# Minibinder design against a MaoC family dehydratase

The starting design was a 68-residue minibinder with four helices and a short strand, set against a MaoC family dehydratase from Alphaproteobacteria. All structures and outcomes here are model predictions, and experiments might show different effects on binding.

Target sequence: MESALLALPGGTYVITPQRDAALREALAADPGPGNLAHPIFYYIASQVGMGLTVAELCARCDFNLADGAMITKSDVDFVDDLRVGDEYAVTGEIVSLIRKPSRTFGAVDVLTYRLRLTHPNRGLAATCVNEWILPQKGASA

Starting binder: QISPKELFGENLEAALKELAKKNPSSIKRIANKYKFKSIKFKKSSKYSPKEKKQAKEVLKFFLKEYFQ

Predicted structure:
Amino acid sequence: MESALLALPGGTYVITPQRDAALREALAADPGPGNLAHPIFYYIASQVGMGLTVAELCARCDFNLADGAMITKSDVDFVDDLRVGDEYAVTGEIVSLIRKPSRTFGAVDVLTYRLRLTHPNRGLAATCVNEWILPQKGASA
Amino acid sequence: QISPKELFGENLEAALKELAKKNPSSIKRIANKYKFKSIKFKKSSKYSPKEKKQAKEVLKFFLKEYFQ
């Protein structure tokens, strides 16, 4: 599969003060200094804003979500801290979809995709690379 | 099973309420049962080690409880 052809639709996300505070309270975490948002919002904002549901992303890989996608990796590079109250633009692309042998399933597809959060005035804040395992259960196809 | 978009988009308030029903030790215990290759913070950031660890635990908790 040509990874350069699979741009994701994208979208936006706002990390509201209410959501950040509620998350921090549930974790017994300290309040963030200033308007610093909890780092977990890198995943939350990017997933909400990428412009596809999980099922739709799986469908682009010719995979039915009901067969059980497995999320195995999420690596994030913070260029800037995430801010509460500001609207982030979300962009991204599928990087690769590679079929590999699997002892457990016979074969799997390994999906790698990248998402970016860009602040309207501060530029790129974070880039994450996510990996999913999509089991290819042989003859059931 | 609920997708991350459903969990973090239209149902975030419900997810936060469910998270709040757990104490931090329970969240950590559930998260530790989820086999996940990595969550890496690749560059230096202003986030504390505690916040980074919390982010890893919360993600694993949500994935264990709602994605699988």

The binder's strand paired with the target's backbone along T72 to V76. In the following loop, binder Y47 lay against target L36, P39, F78 and D81. The binder's first two helices met target R19, L23, A26, Y43, I44, T53 and V54, while its last helix crossed target P39 and I40 and made a salt bridge from binder E51 to target R24.

Each candidate was made from the current lead, initially the starting design, and compared with it. All changes were in the binder.

1. F36I+F41L+S45A ranked lower. Binder F36 had covered target I71, T72 and K73, whereas the smaller isoleucine only grazed I71. Binder L41 kept target V76 and F78 and added P39, and position 45 stayed marginal. Lost coverage at position 36 was a plausible cause, though it was not tested alone.

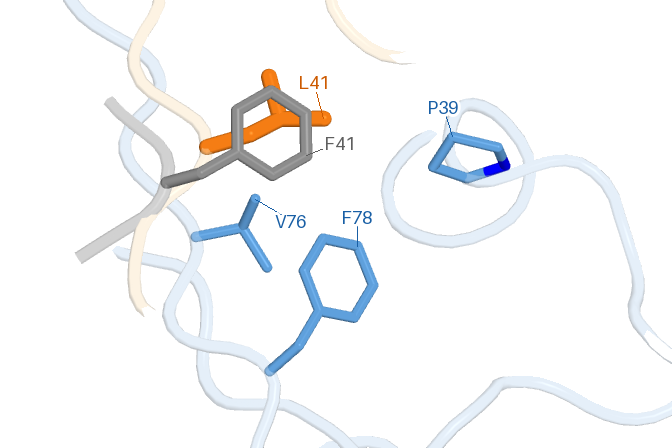
F41L beside target P39, V76 and F78, with the old side chain gray, the new one orange and target residues blue. Only one of the repeated predictions is pictured each time, with dashes for its possible hydrogen bonds; the description keeps to bonds found in a majority of the models.

2. F8S+K46G gave a predicted loss. Serine left the hydrophobic patch at target Y43 and I44, where the binder's phenyl ring had rested. Binder G46 kept the backbone hydrogen bond to target D81 but had no side chain to lay against it.

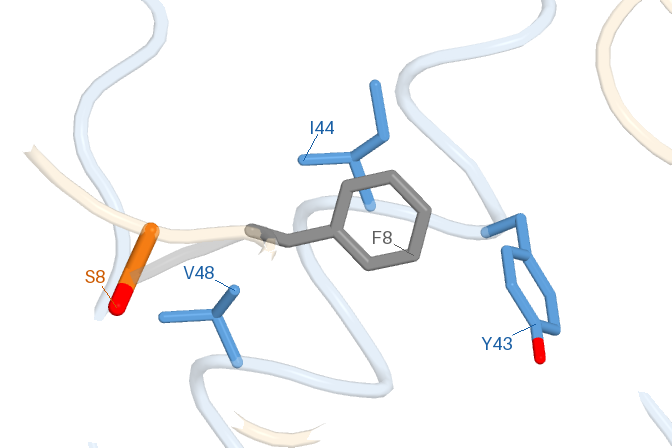
F8S with target Y43, I44 and V48.

3. Predicted affinity was higher with K5E+F36L+I39F, which became the current lead. In the binder's strand, F39 settled against target Y42, which isoleucine had hardly reached. Binder E5 still met target T53, and binder L36 retained only T72. The new aromatic contact may have outweighed the thinner loop packing.

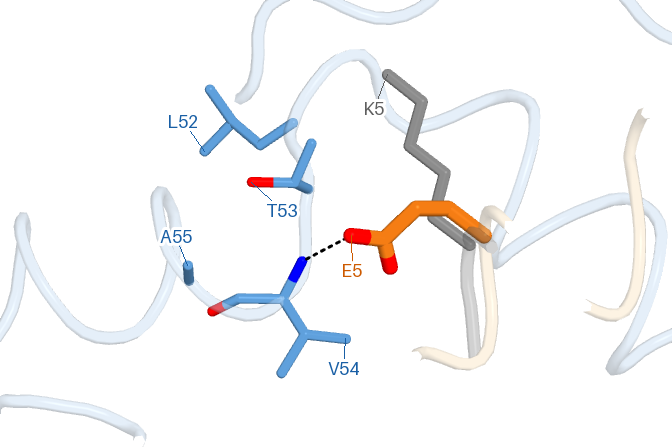
K5E with target L52, T53, V54 and A55.

4. I27Y+F41M+K46N brought a predicted gain and was carried forward as the current lead. The binder's flexible M41 reached target Y42 while keeping P39, V76 and F78. Binder N46 hydrogen-bonded to target D81 and removed a positive charge from beside target R122, and binder Y27 rested on target L27. Any of the three could have helped.

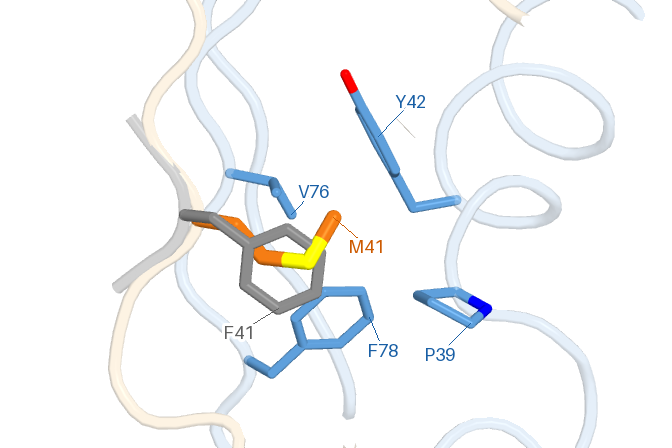
F41M among target P39, Y42, V76 and F78.

5. Y34K+S38N+F39L ranked far lower. Binder position 34 lost its hydrogen bond to the backbone of target I71, and N38 lacked the bonds serine had made to target T72 and D75. Binder L39 touched target S74 instead of Y42. Together these probably loosened the strand pairing and the loop leading into it.

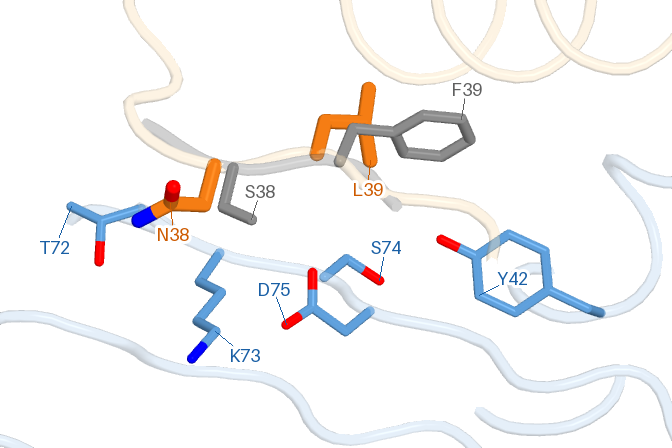
S38N+F39L with target Y42 and T72 to D75.

6. K35Y+K40E+V58L produced a large predicted loss. Binder Y35 leaned on target M70, and binder L58 added target L23 to its contacts with L27 and I40. Binder E40 kept its backbone bonds but placed a negative charge near target D75. Repulsion or the bulkier loop residue might have been responsible; this candidate could not separate them.

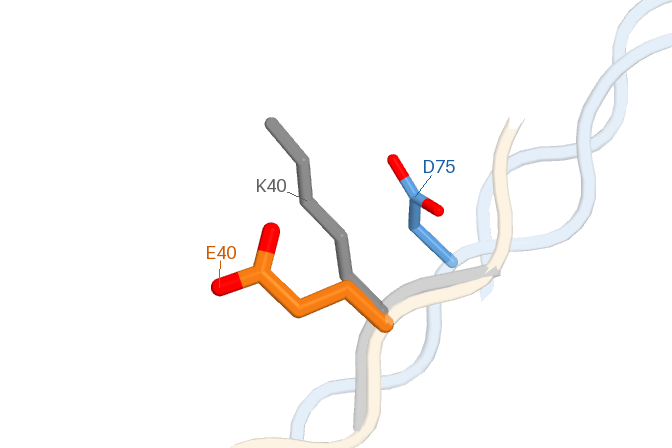
K40E beside target D75.

7. With K17I+K40E, predicted affinity was lower. Binder position 17 had no lasting target contact either way, and E40 preserved the bonds to target D75 and V76. Elsewhere, binder E5 and G9 lost hydrogen bonds to target V54 and R19. The changed sites themselves offered little explanation.

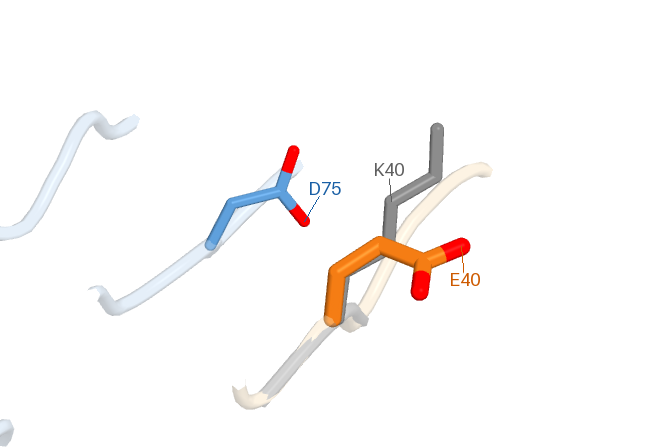
K40E and target D75.

8. A20P+Y27F ranked lower, although the two binder positions still met target A26 and L27, respectively. The contacts did not account for this. Proline lacks a backbone NH and may have strained the binder's second helix.

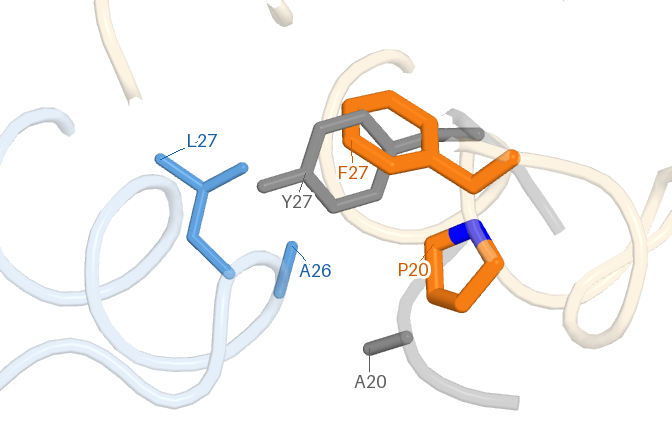
A20P+Y27F at target A26 and L27, with the old binder laid onto the new pose.

9. Predicted affinity was much lower for A20I+K40F+L63E. Binder I20 made only glancing contact with target A26, where alanine had fitted, while F40 maintained the strand pairing. Binder E63 put a carboxylate against the hydrophobic target I71, probably a poor substitute for leucine.

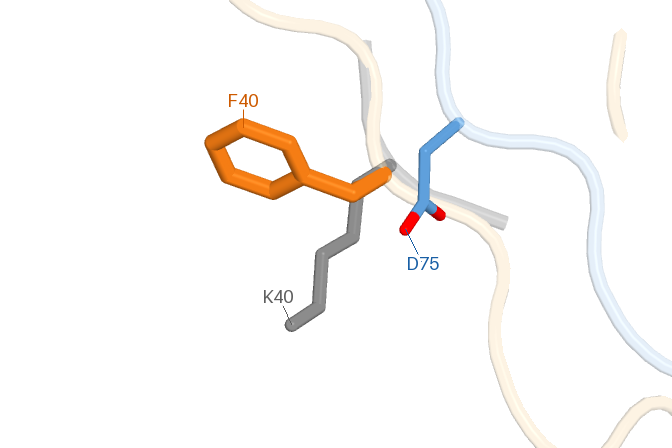
K40F beside target D75.

10. Y27L+Y47V+L63S was a predicted loss. Binder Y47 had spanned target L36, P39 and F78 and hydrogen-bonded to the backbone of A37 and L82; valine kept only P39. The smaller residues at binder positions 27 and 63 scarcely reached target L27 and I71, so every change gave up packing.

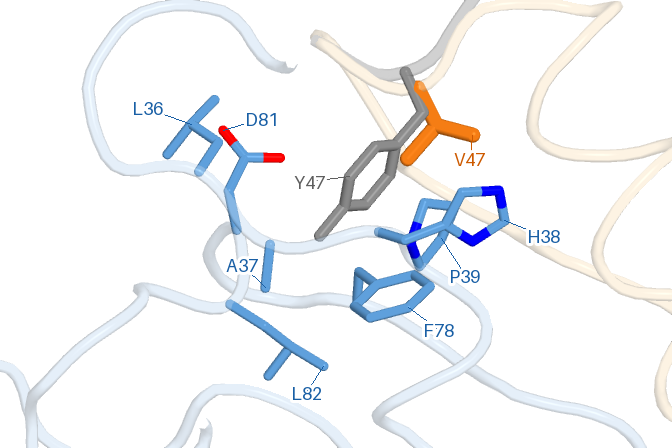
Y47V with target L36 to P39, F78, D81 and L82.

11. K35Y+K40E ranked far lower. In the current lead, binder K35 brushed target I71 and K40 bonded to target D75 and V76. This candidate could not be placed reliably on the target, leaving no new contacts to interpret. It shared both changes with candidate 6, so V58L was not needed for a large predicted loss.

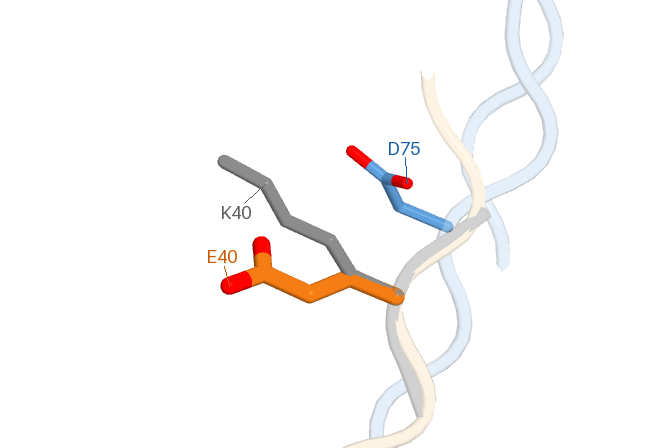
K40E shown with target D75.

12. A large predicted loss followed Y34K+F39L+Y47K, and the binder's placement was uncertain. The changes removed aromatic side chains that had engaged target I71, Y42 and the site around P39 and F78. Losing support along the strand and at both ends was a reasonable, unconfirmed explanation.

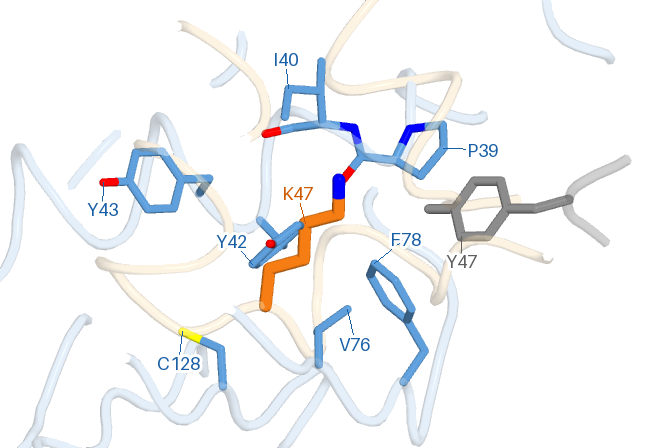
Y47K laid onto the earlier design's pose, near target P39, I40, Y42, Y43, V76 and F78.

13. E5D+E13G+N46K had much lower predicted affinity. The binder's shorter D5 lost target T53 and the backbone bond to V54, and G13 no longer met target R19. Binder K46 exchanged a hydrogen bond for a salt bridge with target D81, which apparently did not compensate. Glycine may also have weakened the second helix.

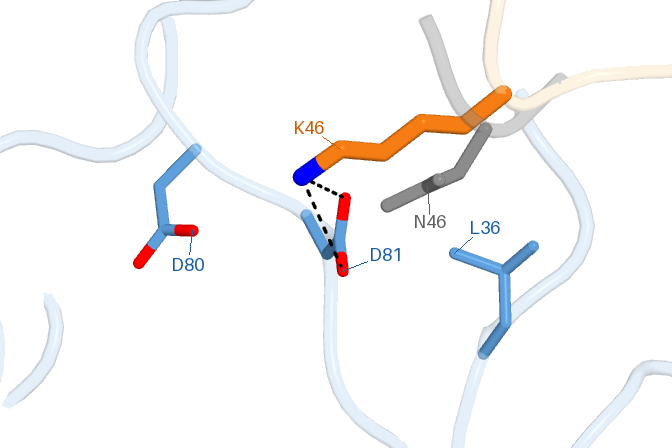
N46K with target L36, D80 and D81.

14. A20L+K37E+K40V ranked lower. All three positions kept their contacts, with target A26, T72, and D75 and V76 respectively, so the cause was unclear. Nearby, binder L16 and L19 lost target A22 and A26, hinting that extra bulk at position 20 disturbed the helix's fit.

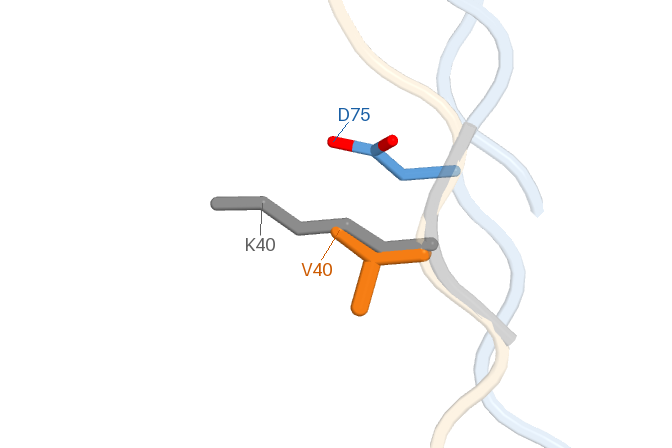
K40V beside target D75.

15. For E5M+E10G+F39Y, the predicted loss was large. Binder M5 touched target V48, giving up T53 and the hydrogen bond to V54. Binder G10 lost only a faint contact with target R19, and Y39 stayed on target Y42. As in candidate 13, losing the E5 contacts may have mattered, though the added hydroxyl or a looser loop could also have contributed.

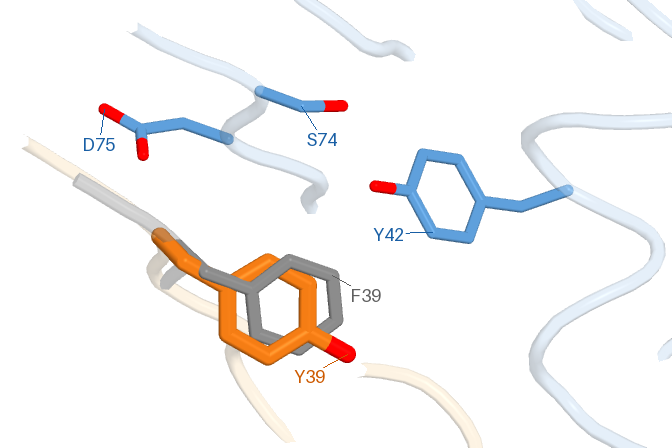
F39Y with target Y42, S74 and D75.

16. L19V+A20V+Y34K ranked far lower. The two valines, less suited to a helix than the residues they replaced, largely let go of target A26. Binder K34 lost the hydrogen bond to target I71. Every candidate containing Y34K showed a large predicted loss, though always alongside other changes.

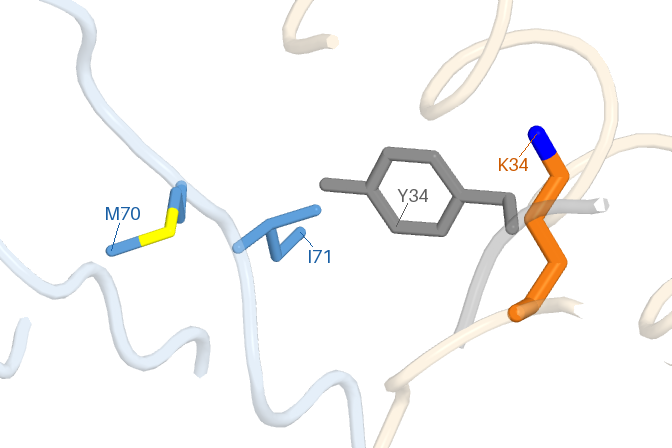
Y34K with target M70 and I71.

17. K40E+V58L ranked higher and became the current lead. The binder's longer L58 reached target L23 as well as L27 and I40, plausibly filling that hydrophobic patch better, while E40 kept lysine's contacts with target D75 and V76. Neither change was tested alone. Candidate 6 differed only by K35Y, which tied its large predicted loss to that tyrosine.

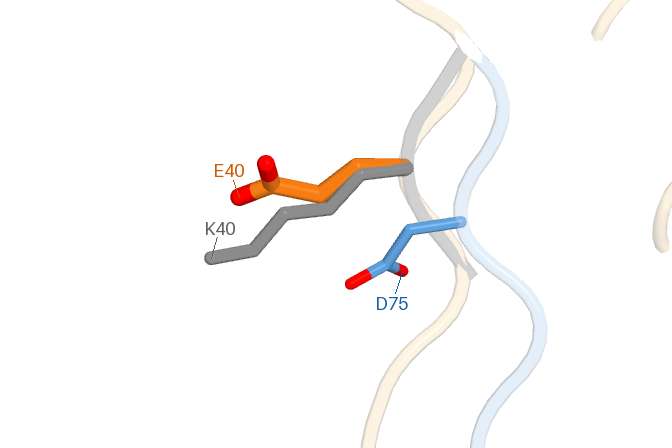
K40E next to target D75.

18. Predicted affinity was far lower with E51D+F67L. Binder D51 kept the salt bridge to target R24 and added H38, and L67 met target I71 where phenylalanine had made no lasting contact. However, binder Y47 lost its bond to the backbone of target A37. The shorter acid may have shifted that region, but the contacts explained the size of the loss poorly.

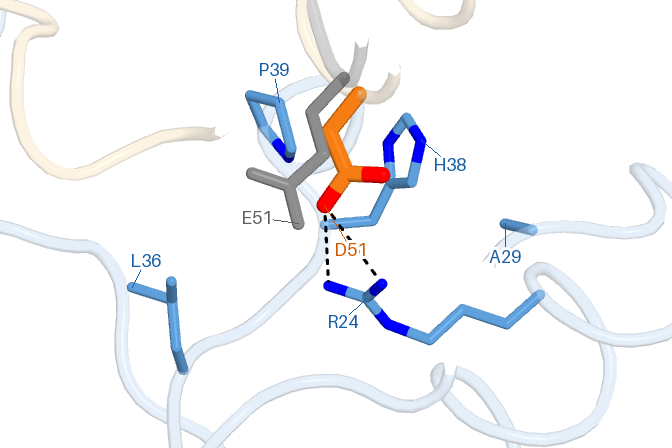
E51D with target R24, A29, L36, H38 and P39.

19. K35Y+E51D+F67L gave a large predicted loss. Binder Y35 only skimmed target I71, L67 met target M70 and I71, and D51 still paired with target R24. The bond from binder Y47 to target A37 was again absent, and binder F8 and E13 lost polar links to target R19. The added packing seemed not to offset these losses.

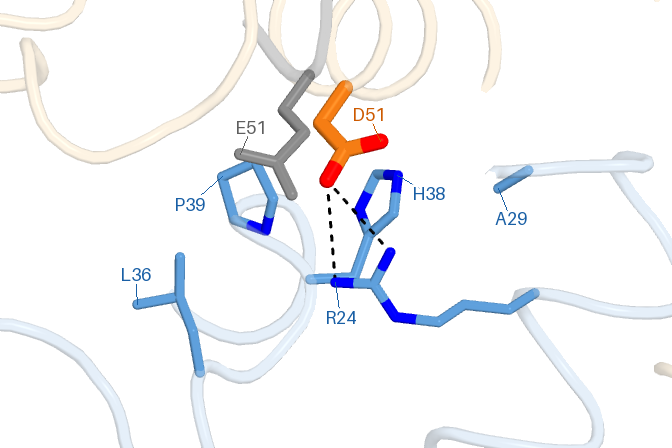
E51D among target R24, A29, L36, H38 and P39.

The best design overall was candidate 17, which carried K5E+I27Y+F36L+I39F+K40E+F41M+K46N+V58L. It ranked far higher than the starting design, and its interface was predicted with confidence.

Final binder: QISPEELFGENLEAALKELAKKNPSSYKRIANKYKLKSFEMKKSSNYSPKEKKQAKELLKFFLKEYFQ

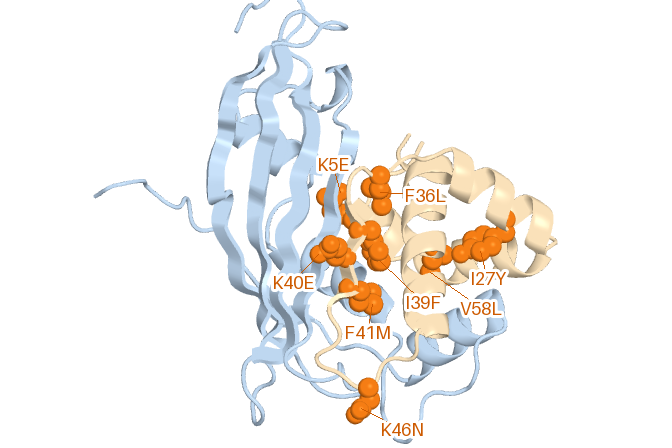
The final complex, with the target pale blue, the binder pale orange and side chains that differ from the start as orange spheres.

Against this target, the predictions favored a binder strand paired with target T72 to V76 and supported by hydrophobic side chains: binder F39 on target Y42, and binder M41 among target P39, Y42, V76 and F78. The small, polar binder S38 bonded to target D75. Position 40 bonded through its backbone, and leads carried either lysine or glutamate there. Flanking the strand, binder Y34 and Y47 combined ring packing with hydrogen bonds to the target backbone, and neutral N46 met target D81.

On the helices, the favored binder had aromatic F8 on target Y43 and I44, leucines at 16 and 19 with a small A20 around target A26, L58 across target L23, L27 and I40, and L63 on target I71. Glutamates at binder positions 5, 13 and 51 reached the target's V54 backbone, R19 and R24, respectively.

The predictions argued most directly against tyrosine at binder position 35. On evidence from combined changes only, they also disfavored removing the rings at binder positions 8, 34, 39 and 47, putting larger residues or proline at 20, making 63 polar, and shortening the glutamates at 5 and 51.